# Substitutions at the interface of a minibinder with RimM

The starting design is an 85-residue minibinder that lies against ribosome maturation factor RimM of *Chromobacterium violaceum*, using helix 2, helix 4 and its C-terminal loop. All structures and binding outcomes here are computed predictions, untested by experiment.

Target sequence: MRDEDLVVMGFVRGAFGIKGWVKIHADTEYADGLFDYPTWWLGKNGSWKPYAFENGAVQPKALAAKLEGVDDRDAAEALRGTQIAIPRSELPEAGDGEYYWADLIGLSVVNQQGETLGKVDSLLETGANDVLVVKGGDGQQRLIPFVDQYVLEVVPAEGRILVDWGLDY

Starting design: NEYAEIIDDFFDSIENPSEFEKELIKALREPLEIGIEMGDEKVKKLIEEIKDYKNFSPEQRKEAYLLLFELALQYNPGYIRSRPQ

Predicted structure:
């Protein structure tokens, strides 16, 4: 599995108990959403190792998981701070007109004049709308609201997003 | 949490933020807290440095904000789905 095919879903917070369970933080909509995935990729600094997911528990103040081969507290604690990712291909299809952030990151952002504003570096979720964080080759950073007024066309298959946004905005 | 208070105090020191800037500042808090929990030394060091923000020049304040922004972006999740509003 190549690194570019993984989507980060959370991270390991440390050991839970003495039998190898780990505490986790999950970014999923449901607390136990990660429990649907049979292989979790744990990694730090772009180096990923697969673990079989065996069991999960939703506790009042903790979300916990048991991974194959992680069998005592020392092994579990060694995983503290690692990210948890699953293959992009295992995510459900997004709805019509809906896009995973992972599919937007890296797309080239071009305006109606054919000018390249940069690539999507990240997104931010605000109370009003999401925002594309677009980083240009010149080091400039542009914050483009992810709304129909400004985001005219999203074409992941062509690697681009068409926007109504000026180069000097 | 001590780091959360420092972040809040620093962001509250920004004069006359627009409504968009207010929302952007709110959006940065959770990614920064994740970076702290994951043990990111760069995030921790920067937060320790901004404790002294009252003595910052305007240029130092801008630089600190931009660095916090850049560090926070490393912790945004990829699985979230969005639709253009």
């Amino acid at each position: 599995m190549r690194d570019e095919d993984l989507v980060v879903m959370g991270f390991v917070r440390g050991a839970f108990g003495i039998k190898g369970w780990v505490k986790i933080h999950a970014d999923t909509e449901y607390a136990d959403g990660l429990f649907d995935y049979p292989t979790w990729w744990l990694g730090k600094n772009g180096s990923w190792k697969p673990y079989a997911f065996e069991n999960g528990a939703v506790q009042p103040k903790a979300l916990a998981a048991k991974l194959e081969g992680v069998d005592d507290r020392d092994a579990a604690e060694a995983l503290r701070g690692t990210q948890i990712a699953i293959p992009r291909s295992e995510l459900p299809e997004a709805g019509d007109g809906e896009y995973y952030w992972a599919d937007l990151i890296g797309l080239s952002v071009v305006n109606q004049q054919g000018e390249t504003l940069g690539k999507v570096d990240s997104l931010l979720e605000t109370g009003a709308n999401d925002v594309l964080v677009v980083k240009g080759g010149d080091g400039q950073q542009r914050l483009i609201p992810f709304v129909d007024q400004y985001v005219l066309e999203v074409v992941p298959a062509e690697g681009r997003i068409l926007v109504d946004w000026g180069l000097d905005y | 949490n001590e780091y959360a208070e420092i972040i809040d105090d620093f962001f509250d020191s920004i004069e006359n933020p627009s409504e968009f800037e207010k929302e952007l500042i709110k959006a940065l808090r959770e990614p920064l807290e994740i970076g702290i929990e994951m043990g990111d030394e760069k995030v921790k060091k920067l937060i320790e440095e901004i404790k002294d923000y009252k003595n910052f020049s305007p240029e130092q304040r801008k630089e600190a904000y931009l660095l916090l922004f850049e560090l926070a972006l490393q912790y945004n999740p990829g699985y979230i789905r969005s639709r253009p509003q």

On binder helix 2, Phe20 and Leu24 meet a hydrophobic strand surface formed by target Leu124, Val131 and Leu143, while Ile34 and Met38 rest on target Phe11. Helix 4 sets Phe69 and Leu73 against target Leu124 and Val133. The binder's loop, from Asn76 to Gln85, forms backbone hydrogen bonds with target Tyr99, Trp101, Ala102 and Phe146.

Each trial modifies the best design so far, called the template, and is compared with it.

## Helical contacts and the loop backbone

Trial 1. Against the target, F69V makes for a worse predicted binder. Binder Phe69 lies against target Leu124, Val133 and Gln141, whereas the valine cannot be placed with confidence. A short side chain may be unable to span this surface. The starting design remains the template.

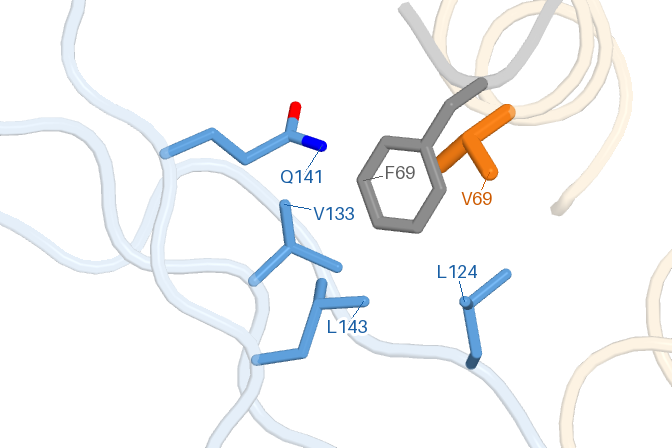
F69V is shown with target Leu124, Val133, Gln141 and Leu143, with the old side chain in gray, the new one in orange and target residues in blue. Here and below, any dashes link polar atoms that lie close in one sampled model; a bond that most other predictions lack is treated as absent in the text.

Trial 2. Carrying L66Q, the modelled complex appears more stable than that of the template. Leu66, on binder helix 4, has no consistent contact with the target, but glutamine hydrogen-bonds to target Gln141. This pairing of amides plausibly explains the gain, which comes despite loss of the salt bridge between binder Glu70 and target Lys135. L66Q is carried forward.

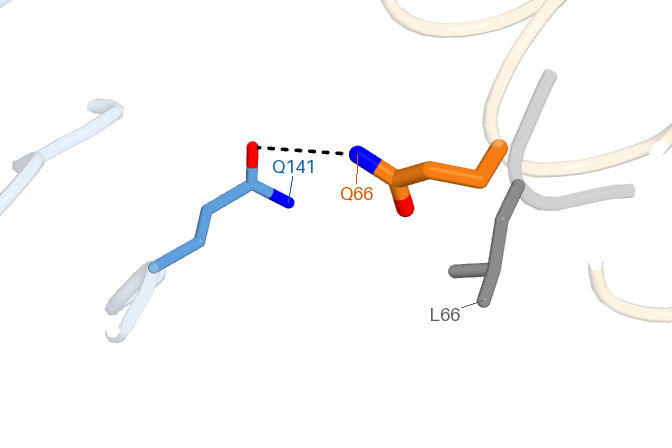
L66Q is shown with target Gln141.

Trial 3. For the I80S variant, predicted binding is on par with that of the template. Both isoleucine and serine at this loop position touch target Trp101 and form a backbone hydrogen bond with it, suggesting that the main chain matters more here than side-chain bulk. Binder Glu70 regains its salt bridge, without a net benefit. The substitution is not retained.

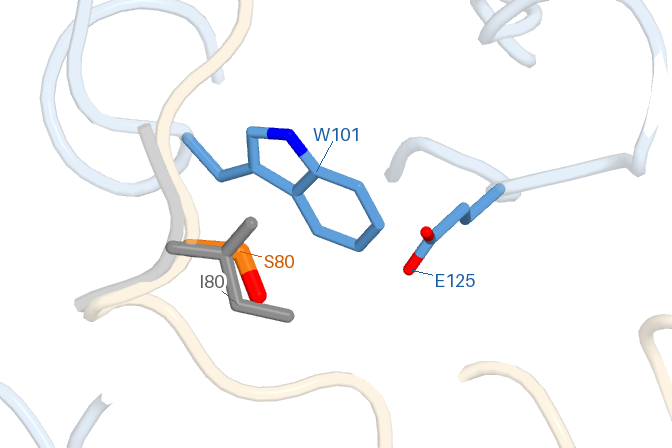
I80S is shown with target Trp101 and Glu125.

Trial 4. The L24I variant is predicted to be a better binder than the template. In the template, Leu24 of helix 2 only grazes target Leu124 and Leu143, whereas isoleucine settles against both. Moving the branch point probably improves the hydrophobic fit without adding volume. The salt bridge from binder Glu70 to target Lys135 also returns, and L24I joins the template.

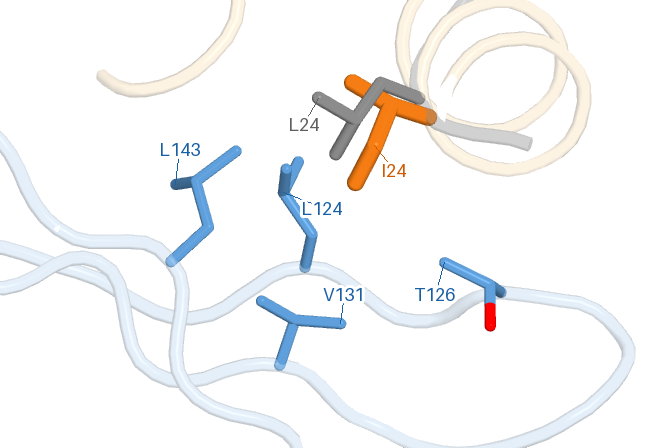
L24I is shown with target Leu124, Thr126, Val131 and Leu143.

Trial 5. With A27Y+R81V, predicted affinity falls. On helix 2, Ala27 contacts target Leu124 and Thr126; tyrosine keeps Thr126 but exchanges Leu124 for Gly127, hydrogen-bonding to its backbone. In the binder's loop, Arg81 forms salt bridges with target Glu29 and Glu98. Valine gives these up, bonds to the backbone of target Tyr99 and lies among Tyr99, Trp101, Leu123, Asp130 and Phe146.

Binder Gly78 also loses its backbone bond to target Ala102, which suggests that the loop shifts. The decline cannot be assigned to either substitution alone, and neither is kept.

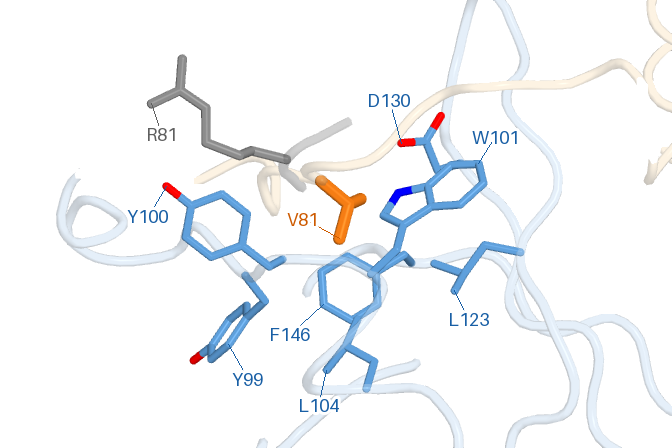
R81V is shown with target Tyr99, Trp101, Leu123, Asp130 and Phe146.

Trial 6. Against the target, F69Q makes for a far worse predicted binder. Glutamine hydrogen-bonds to target Gln141 but lacks the ring's packing against Leu124 and Val133. Among other changes, binder Gln66 loses its own bond to Gln141, and binder Glu70 loses its salt bridge. Together with F69V, this suggests that the site needs a large nonpolar side chain. Phe69 stays.

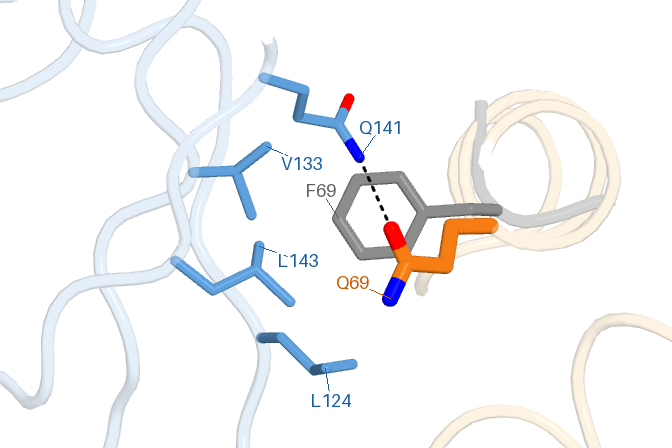
F69Q is shown with target Leu124, Val133, Gln141 and Leu143.

## Loop side chains and the target's strand surface

Trial 7. Carrying E70D+G78Q, the modelled complex appears more stable than that of the template. The shorter Asp70 preserves the salt bridge to target Lys135. Gln78 keeps glycine's backbone bond to target Ala102, adds packing against Val8 and Ala102, and hydrogen-bonds to the Val8 backbone. Nearby, binder Asn76 gains a hydrogen bond to target Ser122. The trial does not separate the two substitutions, and both enter the template.

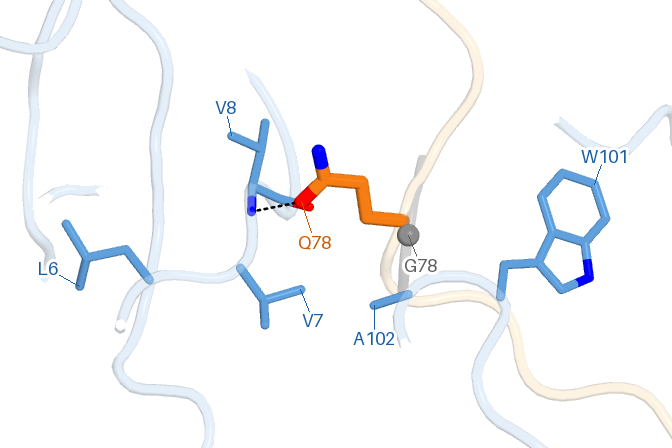
G78Q is shown with target Val8, Trp101 and Ala102.

Trial 8. For the S82K variant, predicted binding is weaker than that of the template. Binder Ser82 hydrogen-bonds to target Trp101 and Asp130 and touches Phe146. Lysine retains the backbone bond to target Tyr99 and forms salt bridges with Glu125 and Asp130, but loses the Trp101 and Phe146 contacts. A small hydroxyl seems to suit this site better than a long charged chain, even with acidic partners nearby. Ser82 stays.

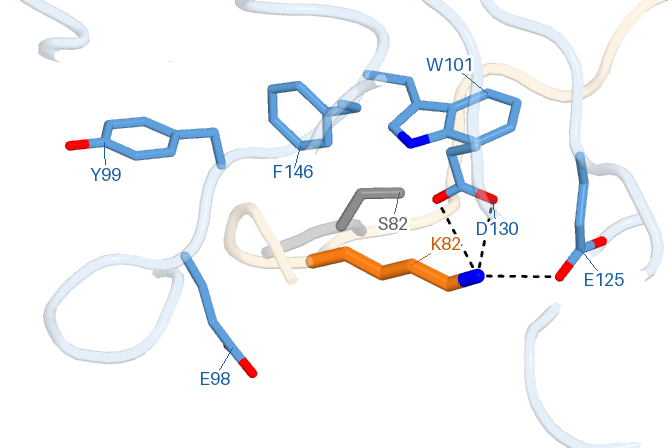
S82K is shown with target Tyr99, Trp101, Glu125, Asp130 and Phe146.

Trial 9. The A27F+P84I variant is predicted to be a worse binder than the template. Phe27 extends alanine's contact with target Leu124 to Trp101 and Glu125. Near the binder's C terminus, Ile84 keeps proline's contacts with target Phe146, Val147 and Asp148, adding Tyr99 and a backbone bond to Gly97. However, binder Ile24, Ile34 and Pro77 lose touch with target Leu143, His25 and Trp101, respectively. Local gains may therefore come at the expense of the wider fit, although either substitution could be responsible. Both are dropped.

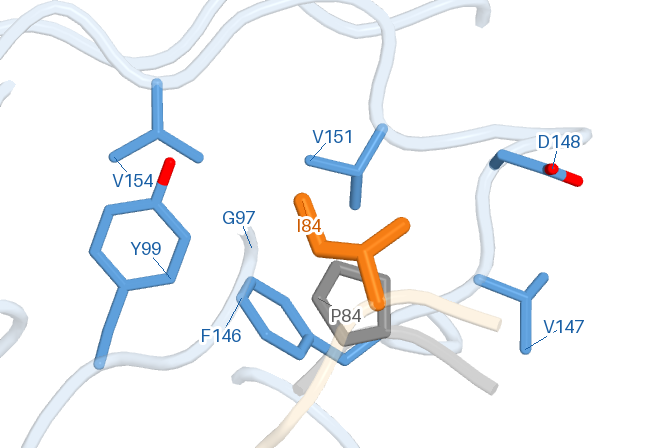
P84I is shown with target Gly97, Tyr99, Phe146, Val147 and Asp148.

Trial 10. With L73F, predicted affinity falls sharply. On helix 4, leucine and phenylalanine both contact target Ser122, Leu124 and Val133, so the contacts do not explain the result. The rigid ring may fit poorly in the available space. The template keeps Leu73.

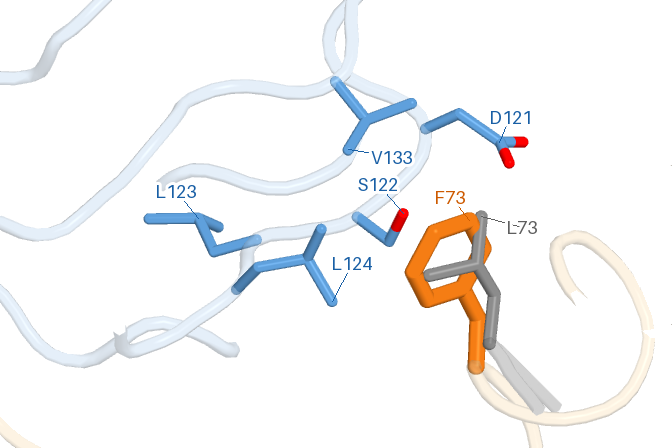
L73F is shown with target Ser122, Leu124 and Val133.

Trial 11. Against the target, N76I makes for a better predicted binder. Asn76, in the binder's loop, hydrogen-bonds to target Ser122 and the backbone of Leu123. Isoleucine trades these bonds for packing against target Trp101 and Leu124. Covering these nonpolar side chains is probably worth more than polar bonds that must compete with water. N76I is carried forward.

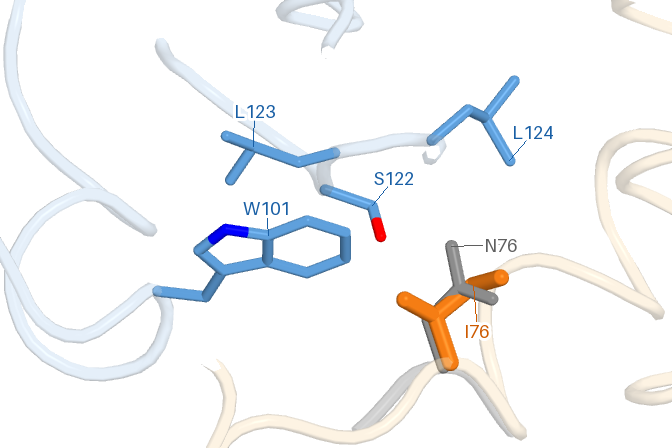
N76I is shown with target Trp101, Ser122, Leu123 and Leu124.

Trial 12. Carrying L73V, the modelled complex appears less stable than that of the template. Valine still touches target Ser122 but no longer reaches Leu124 or Val133, and several contacts of binder Pro77 and Tyr79 also disappear. Since both a smaller and a larger residue fare worse, leucine's size and shape seem well matched to the site. Leu73 is retained.

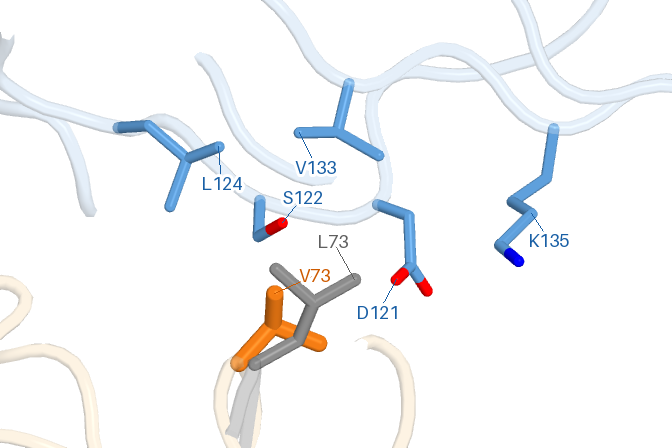
L73V is shown with target Ser122, Leu124 and Val133.

Trial 13. For the Q78G variant, predicted binding is on par with that of the template. In this template, binder Gln78 touches target Ala102 but no longer Val8. Glycine loses that packing and keeps the backbone bond to Ala102. The side chain thus seems dispensable here, although this does not establish which substitution helped in trial 7, before N76I was present. The template keeps Gln78.

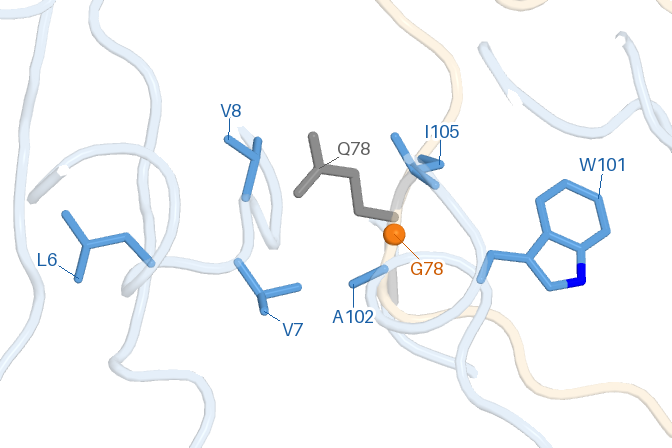
Q78G is shown with target Val8, Trp101 and Ala102.

## The patch around target Phe11

Trial 14. The E37Q variant is predicted to be about as good a binder as the template. Glu37, on helix 2, rests against target Phe11 and forms a salt bridge with Arg13. Glutamine, similar in shape but neutral, retains only the packing. The salt bridge apparently contributes little, and the template is unchanged.

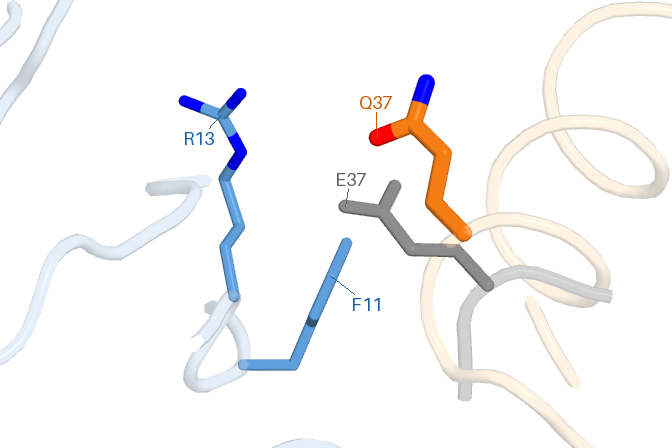
E37Q is shown with target Phe11 and Arg13.

Trial 15. With I34F, predicted affinity drops steeply. Binder Ile34 sits against target Phe11, whereas phenylalanine contacts His25 instead. Along the same helix, Ala27, Glu37 and Met38 lose contact with target Leu124, Phe11 and Gln83, respectively. The larger side chain may disturb the seating of helix 2. The substitution is discarded.

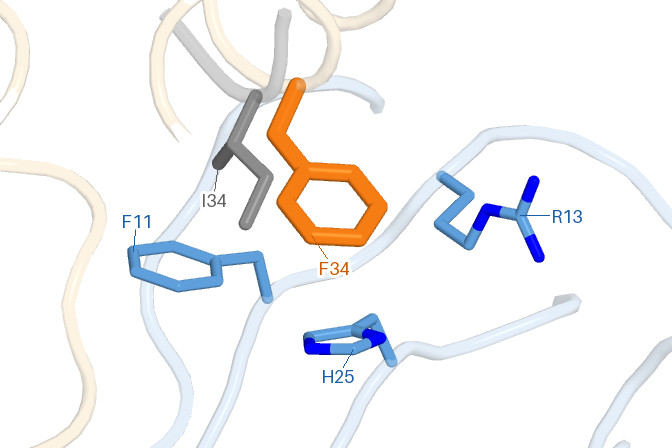
I34F is shown with target Phe11, Arg13 and His25.

## The complete interface

The best design is that of trial 11, carrying L24I+L66Q+E70D+N76I+G78Q. Its interface is modelled with confidence, and its predicted binding is far better than that of the starting design.

Final design: NEYAEIIDDFFDSIENPSEFEKEIIKALREPLEIGIEMGDEKVKKLIEEIKDYKNFSPEQRKEAYQLLFDLALQYIPQYIRSRPQ

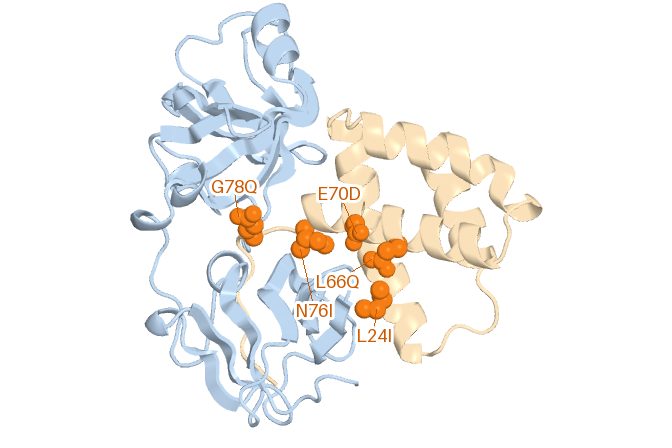
The final complex is shown with the target in pale blue, the binder in pale orange and side chains that differ from the starting design as orange spheres.

The predictions favor closely fitted nonpolar side chains on the target surface around Leu124: isoleucine at binder positions 24 and 76, phenylalanine at 69 and leucine at 73. They also favor binder Ile34 against target Phe11, and a hydrogen-bonding glutamine at binder position 66 opposite target Gln141. Either acidic residue at binder position 70 can pair with target Lys135.

In the binder's loop, the favored designs preserve backbone bonds to target Tyr99, Trp101, Ala102 and Phe146, with a small hydroxyl side chain at position 82. Binder positions 37, 78 and 80 tolerate the alternatives tested.

The predictions disfavor a small or polar residue at binder position 69, a shorter one at 73, an aromatic ring at 34 or 73, and lysine at 82. Aromatic residues at 27 and replacement of binder Arg81 or Pro84 also warrant caution, although that evidence comes only from paired substitutions.